The binder covers a surface of ferrous iron transport protein A, from a Cloacimonadota bacterium, made of histidine-bearing loops, a strand, and helices that mix nonpolar and basic side chains.

Target sequence: MRNKPLNKGHQHNDNQHHHGQKTIHDLRNGESSEIKDILGGRQFINKAESLGIRKGVKITKVSSQMMHGPVTIKVGQTQIALGHRMANKIIVK

Starting antibody Fv: VH: QVQLQQSRAELARPGASVKMSCKASGYTFTKYSIQWVKQRPGQALEWIGYIDPSSGSTKNNQKFKDKATLTADKSSSTAYMQLSSLTSDDSAVYYCARFYDGFEYWGQGTTLTVSS VL: DIVLTQSPAILSVTPGDSVSLSCRASQSVLILLHWYQQRSHESPRLLITYADFLDSGIPSRFSGNGSGTDFTLNINSVETEDFGMYFCQQMLNITMTFGGGTKLEIK

Here is the predicted structure of the unmutated complex.
Amino acid sequence: MRNKPLNKGHQHNDNQHHHGQKTIHDLRNGESSEIKDILGGRQFINKAESLGIRKGVKITKVSSQMMHGPVTIKVGQTQIALGHRMANKIIVK
Amino acid sequence: QVQLQQSRAELARPGASVKMSCKASGYTFTKYSIQWVKQRPGQALEWIGYIDPSSGSTKNNQKFKDKATLTADKSSSTAYMQLSSLTSDDSAVYYCARFYDGFEYWGQGTTLTVSS
Amino acid sequence: DIVLTQSPAILSVTPGDSVSLSCRASQSVLILLHWYQQRSHESPRLLITYADFLDSGIPSRFSGNGSGTDFTLNINSVETEDFGMYFCQQMLNITMTFGGGTKLEIK
């Protein structure tokens, strides 16, 4: 089997606890923090970096009021909305 | 298996209101938002809004702010959309979908026909 | 609002042909663009996220590319099951929008 299936099937539960590490979900609306780490494989990290999301960059949480919808952040002067898979893997200070 | 089962087709008169449902199964209902989408025959998809079933909080496309009211019932794992003050422009298929990175799971659609 | 313009509106092909469908955004959406397929009388089906990530279970004959304002969905060797509508969707901000669609039909 040449293409390994991602564990996507019938479960989209990436709500893994990261050993007490703070993710962008833990930021309050309007709160800024510095990206400490980006979890995941090379392909995923490359995608985050193409959005300006990389270790050491300051981000600001614009909205997310625990609505289980897209998470909006500001990176530099750009606002972007992230899906849960990407948001869950962005570790902040 | 994730499934979103939508209610049956509706026939309504102008000025009336209808409430359609989207029953979720195969996952924890309160962990994912339910998105709503409109599609007129042969036309593009229009995003209506979404609801967070855990809190009942919603976000609507401004275009549908006064048209669509989104609610959810945790005990029945069912999301609802009420469309008010119906006109012929509201005749469309309406979909519910579950969000994660995009809209990965969709209901089968509910057709609304508004005729005088 | 961010407008997505898809072209062509209709693309008539024979099974086995390879095709490219265009989606252009009125402003940069970075790589925050997704593609959906909708066969006749069916619900939409997610094909691609973030411009080029193939969703689980989607055949490898589908691929995407692009960033910023210009995006392409490619189908190598169209099969009879591929006929239908194709939509792009931007998720740069919380107010999502879809393109007008490209109808892929049998010649």

Numbering runs sequentially along each chain. All structures and binding changes here come from a model's assessment of each variant's interface, and none is measured.

Initially, the heavy-chain loops meet target Met67 to Pro70 and Gly83 to Arg85, while the light-chain loops reach target Lys47, Leu51, Ile80 and Met86. This design is the first lead, and each mutant is made from the current lead and compared with it.

With heavy-chain Ser57→Asp + light-chain Leu30→Asp, predicted affinity falls. Light-chain Leu30 rests against target Leu51, a contact the aspartate loses as the binder shifts. Heavy-chain position 57 gives up a faint contact with target Met67. A charge probably suits the nonpolar patch poorly.

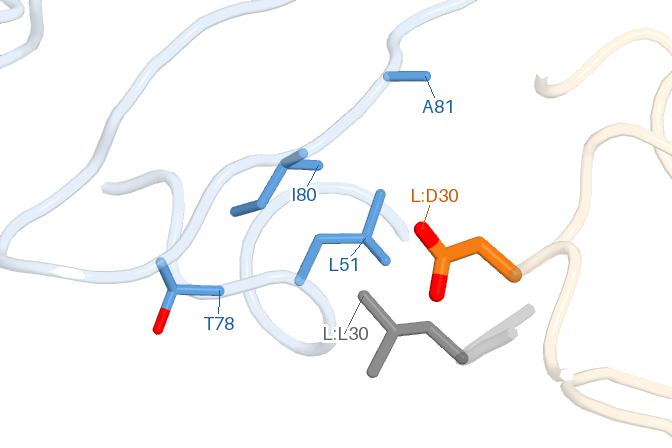
Light-chain Leu30→Asp near target Leu51, Ile80 and Ala81, with the old side chain gray, the new one orange and target residues blue. Only one of the repeated predictions is pictured each time, with dashes for its possible hydrogen bonds; the text goes by what most predictions agree on, which may be fewer bonds.

Heavy-chain Ser33→Leu + Arg98→His is expected to reduce affinity. Heavy-chain Ser33 hydrogen-bonds to the backbone of target His68, while Arg98 has no stable target partner. Leucine may crowd the target loop, but the mutant cannot be placed reliably enough to tell.

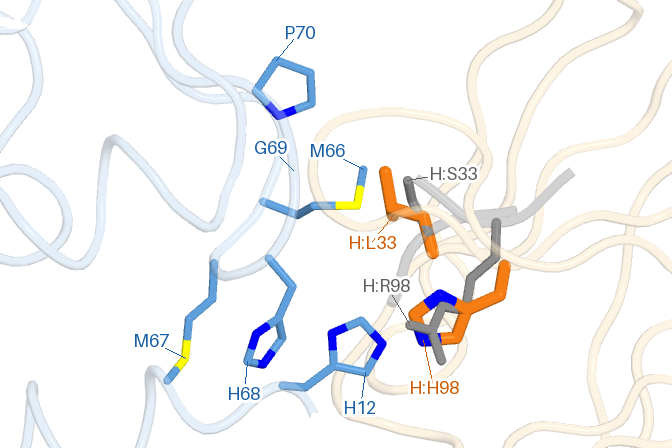
Heavy-chain Ser33→Leu + Arg98→His with target Met67, His68 and Gly69.

Computed binding goes up with heavy-chain Lys31→Gly + Ser54→Asp, which becomes the current lead. Position 31 only grazes target His68 before and after, and position 54 trades a hydrogen bond to that histidine for packing. These contacts do not explain the gain, though a more negative binder may suit this basic target.

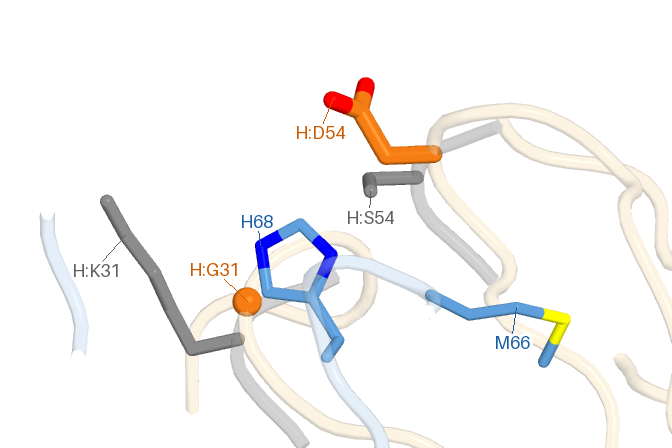
Heavy-chain Lys31→Gly + Ser54→Asp beside target Met66 and His68.

For heavy-chain Asp101→Gln + light-chain Phe53→Trp, predicted affinity is lower. Glutamine still touches target Arg85 but cannot keep the aspartate's salt bridge, a plausible cost. In the shifted complex, the tryptophan retains target Phe44 and Lys47 and exchanges Gln43 for Arg85.

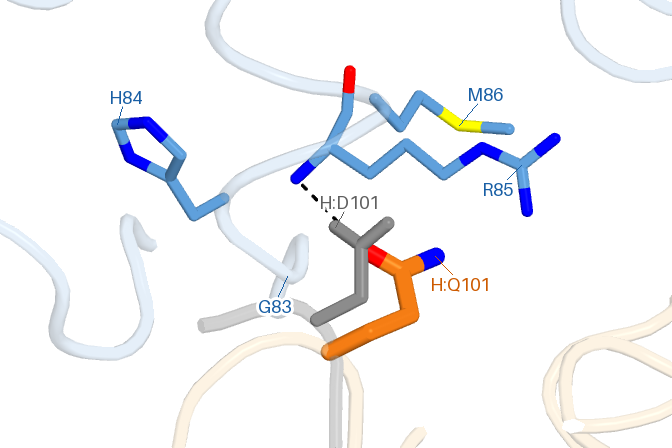
Heavy-chain Asp101→Gln beside target Gly83, His84 and Arg85.

Heavy-chain Phe99→Tyr + light-chain Phe53→Trp sends computed binding sharply down. Heavy-chain Phe99 lies against target Gly69, Pro70, Gly83 and His84. Tyrosine adds a hydrogen bond to the Gly83 backbone but loses His84, and the tryptophan again misses target Gln43. The binder moves and sheds hydrogen bonds to target His68, which may outweigh the new bond.

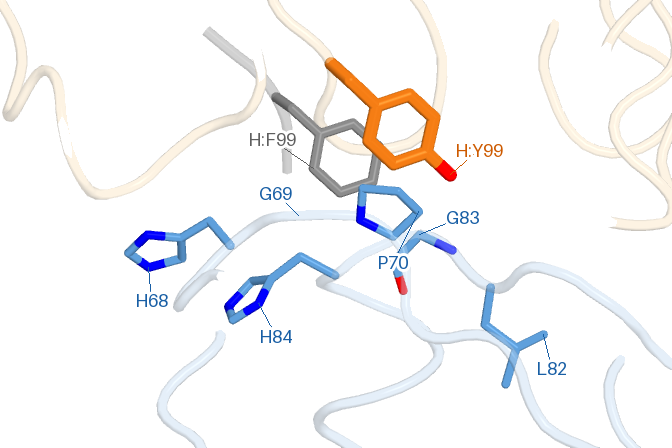
Heavy-chain Phe99→Tyr among target Gly69, Pro70, Gly83 and His84.

With light-chain Tyr50→Trp + Phe53→Trp, predicted affinity rises, and both mutations carry forward. Position 50 loses a hydrogen bond to the backbone of target Gly83 but adds Phe44 and Arg85 to its contacts with Lys47 and Met86. Position 53 keeps its partners, so the broader ring at 50 is the likelier, though unisolated, contributor.

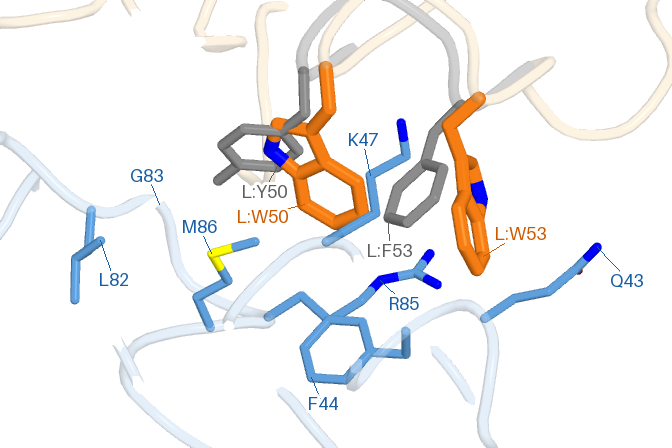
Light-chain Tyr50→Trp + Phe53→Trp with target Phe44, Lys47, Arg85 and Met86.

Heavy-chain Ser33→Ala + Asp101→Gln lowers predicted affinity. Position 33 loses its backbone hydrogen bond with target His68, and position 101 again loses the salt bridge to target Arg85. Either loss could be responsible.

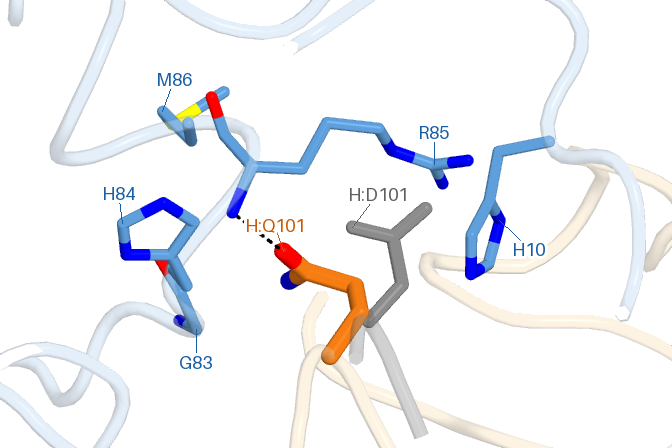
Heavy-chain Asp101→Gln near target Gly83, Arg85 and Met86.

Predicted affinity is much lower for heavy-chain Tyr32→Phe + Ser33→Glu. Either ring at 32 makes only glancing contact. Glutamate meets target Met66 and Gly69 in place of His68, and heavy-chain Asp52 also lets go of that histidine. As leucine, alanine and glutamate all appear in losing mutants, serine's combination of small size and polarity may matter.

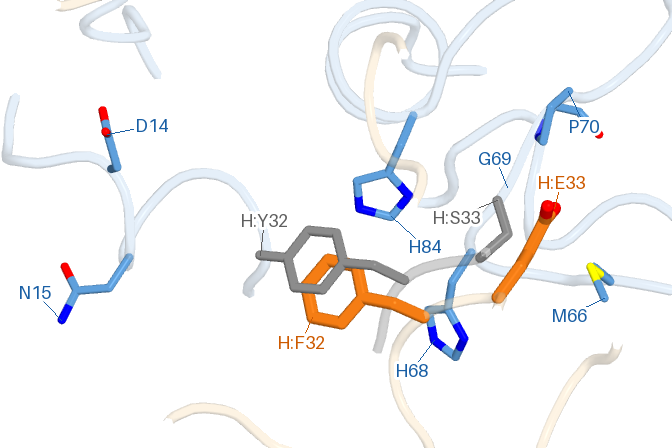
Heavy-chain Tyr32→Phe + Ser33→Glu with target Met66, His68 and Gly69.

Heavy-chain Phe99→Tyr + Asp101→Gln is expected to reduce affinity greatly. The pair alters both the ring against target Pro70 and His84 and the charge paired with target Arg85. No dependable bound arrangement emerges, so the new contacts are unknown.

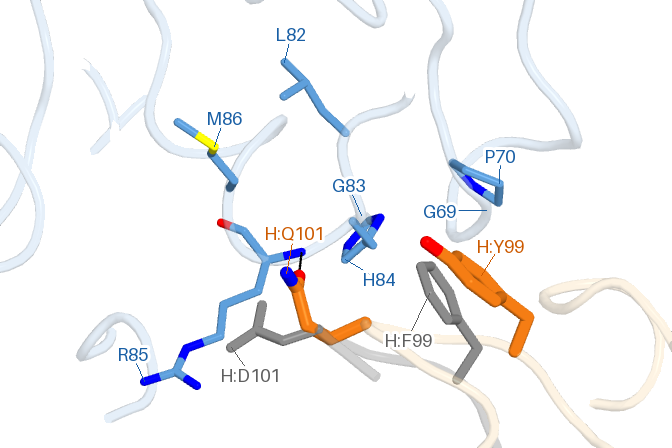
Heavy-chain Phe99→Tyr + Asp101→Gln with target Pro70, His84 and Arg85.

With heavy-chain Phe99→Gly + Tyr100→Leu, computed binding goes down steeply. In the current lead, these rings together cover target Gly69, Pro70 and Gly83 to Arg85. Removing both presumably strips away much of the central packing, although the mutant's placement is uncertain.

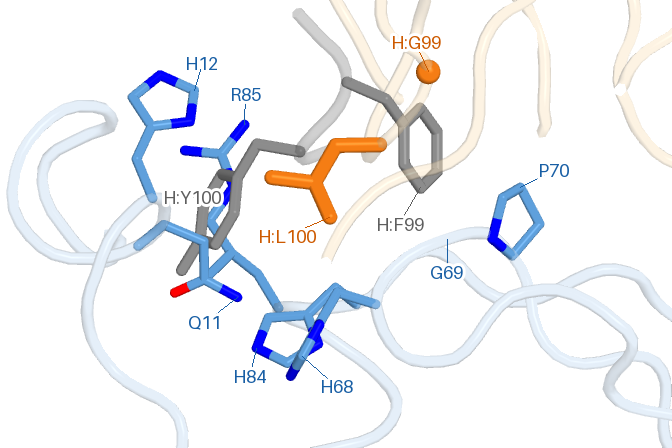
Heavy-chain Phe99→Gly + Tyr100→Leu near target Pro70, His84 and Arg85.

For heavy-chain Gly31→Leu + Tyr100→Phe, predicted affinity falls. Phenylalanine preserves the contacts with target His84 and Arg85, and leucine, like glycine, merely brushes target His68. The contacts leave this decline unexplained.

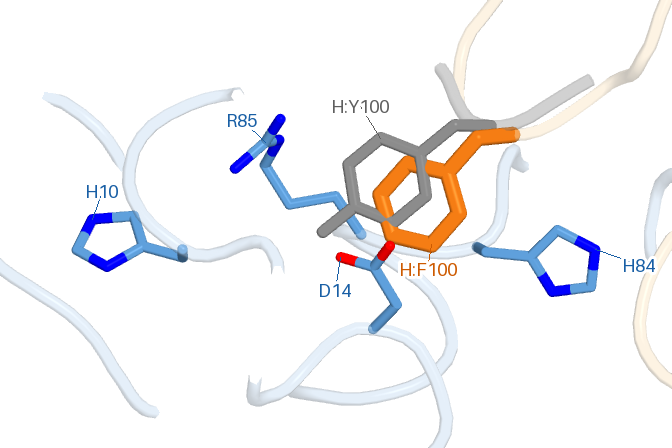
Heavy-chain Tyr100→Phe beside target His84 and Arg85.

Heavy-chain Asp52→Ser + Tyr100→Leu gives far lower predicted affinity. Serine stays against target Met66 but loses the aspartate's hydrogen bond and packing with His68. Leucine keeps the backbone bond with target His84 but no longer reaches Arg85. Two attachment points thus appear to weaken together.

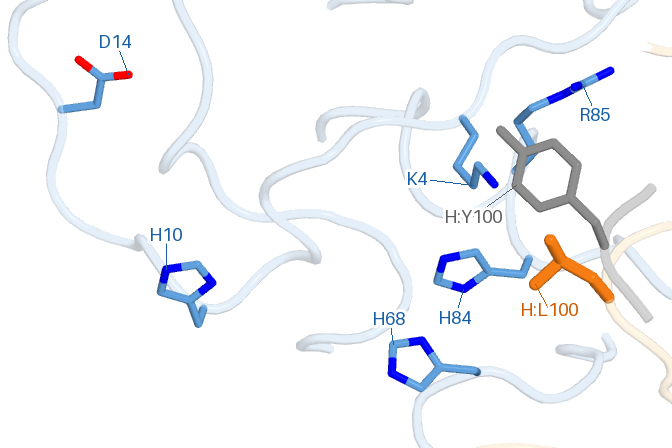
Heavy-chain Tyr100→Leu beside target His84 and Arg85.

Computed binding goes down with light-chain Leu30→Ile + Trp53→Met. Isoleucine keeps the contact with target Leu51, while methionine holds target Gln43 and Lys47 but loses Phe44. The missing contact between aromatic rings is a reasonable suspect.

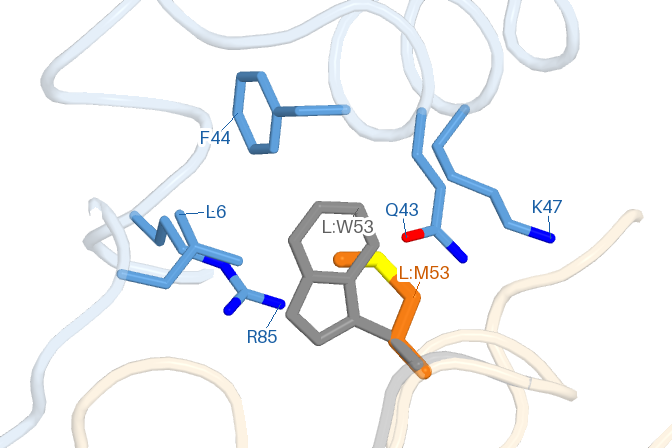
Light-chain Trp53→Met near target Gln43, Phe44 and Lys47.

Heavy-chain Ser55→Tyr + Phe99→Glu is expected to enhance affinity, and this mutant becomes the current lead. Where serine only skims target Gln65, tyrosine lies against Met67. Glutamate keeps target Pro70 and His84, gives up Gly69 and Gly83, and hydrogen-bonds to the His84 backbone. A carboxylate may suit this spot at the start of a helix, where backbone NH groups are often free. The binder also shifts, gaining contacts with target Lys8 and Gly9, and neither mutation can take sole credit.

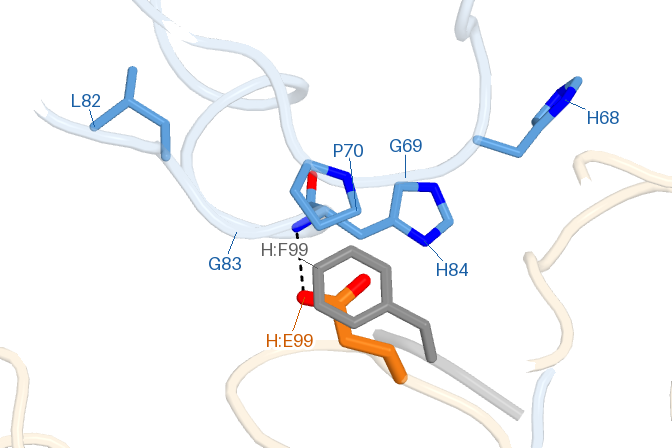
Heavy-chain Phe99→Glu among target Pro70, Gly83 and His84.

With heavy-chain Gly31→Leu + Tyr32→Ser, predicted affinity falls sharply. In the current lead, heavy-chain Tyr32 hydrogen-bonds to target Asn7 and touches Gly9 and His84. Serine retains only faint contacts, and leucine's new contact with target Asn15 apparently cannot compensate. A once peripheral tyrosine now seems to help hold the target's N-terminal segment.

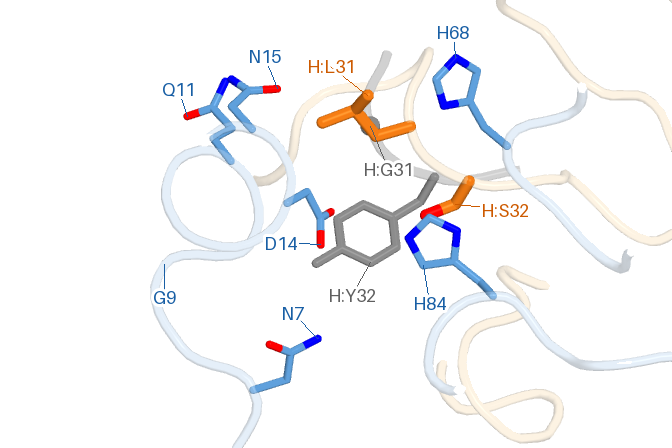
Heavy-chain Gly31→Leu + Tyr32→Ser with target Asn7, Gly9, Asn15 and His84.

Heavy-chain Asp52→Leu + light-chain Asp55→Tyr leaves predicted affinity much lower. Leucine touches target Met66 but cannot reproduce the aspartate's hydrogen bonds to Met67 and His68. Light-chain position 55 loses its backbone bond to target Asn3. As with serine at heavy-chain 52, releasing target His68 is a likely cost.

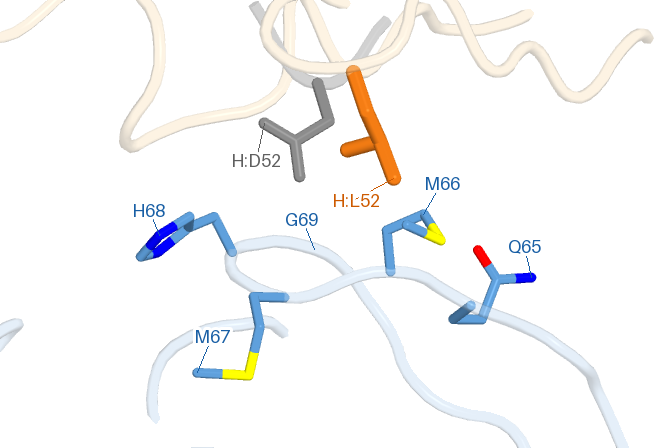
Heavy-chain Asp52→Leu beside target Met66, Met67 and His68.

For heavy-chain Thr28→Leu + light-chain Trp50→Met, computed binding is essentially unchanged, and the current lead stays. Position 28 loses its backbone bond with target Gly9, while methionine keeps target Lys47 and Met86 but not Phe44. A new hydrogen bond from heavy-chain Tyr100 to target Asn88 may offset these losses.

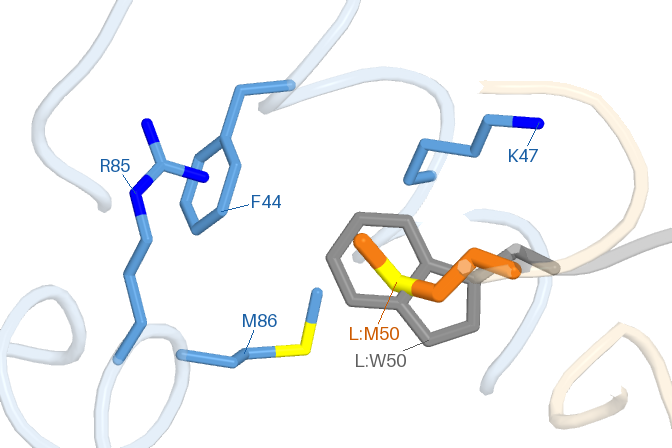
Light-chain Trp50→Met near target Phe44, Lys47 and Met86.

The best design combines heavy-chain Lys31→Gly + Ser54→Asp + Ser55→Tyr + Phe99→Glu with light-chain Tyr50→Trp + Phe53→Trp. Its predicted affinity is far higher than the starting design's, and its interface is modelled with confidence.

Final sequence: VH: QVQLQQSRAELARPGASVKMSCKASGYTFTGYSIQWVKQRPGQALEWIGYIDPDYGSTKNNQKFKDKATLTADKSSSTAYMQLSSLTSDDSAVYYCAREYDGFEYWGQGTTLTVSS VL: DIVLTQSPAILSVTPGDSVSLSCRASQSVLILLHWYQQRSHESPRLLITWADWLDSGIPSRFSGNGSGTDFTLNINSVETEDFGMYFCQQMLNITMTFGGGTKLEIK

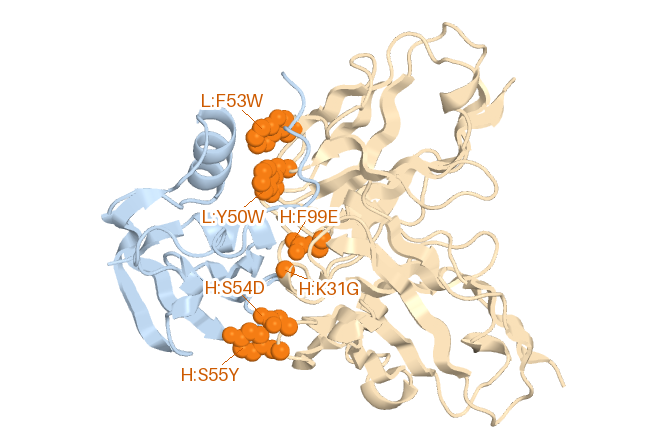
The whole final complex, with the target pale blue, the binder pale orange and side chains that differ from the start as orange spheres.

The predictions favor an acidic, hydrogen-bonding heavy-chain surface beside a largely nonpolar light-chain surface, though paired mutations make each position's role an inference. At target Met67 and His68, they favor heavy-chain Ser33 and Asp52, supported by Asp54 and Tyr55. At target His84 and Arg85, they favor heavy-chain Glu99 for backbone bonding, Tyr100 for packing and Asp101 for a salt bridge. Heavy-chain 31 is best left small, beside a Tyr32 that reaches the target's N-terminal segment.

Light-chain 30 calls for a nonpolar side chain against target Leu51, and light-chain 53 for an aromatic one against target Phe44 and Lys47. Light-chain 50 appears to accept tryptophan or methionine. The changes to avoid are charge at light-chain 30, tyrosine at heavy-chain 99, replacing heavy-chain Ser33, neutralizing heavy-chain Asp52 or Asp101, and removing the rings at heavy-chain 32 or 100.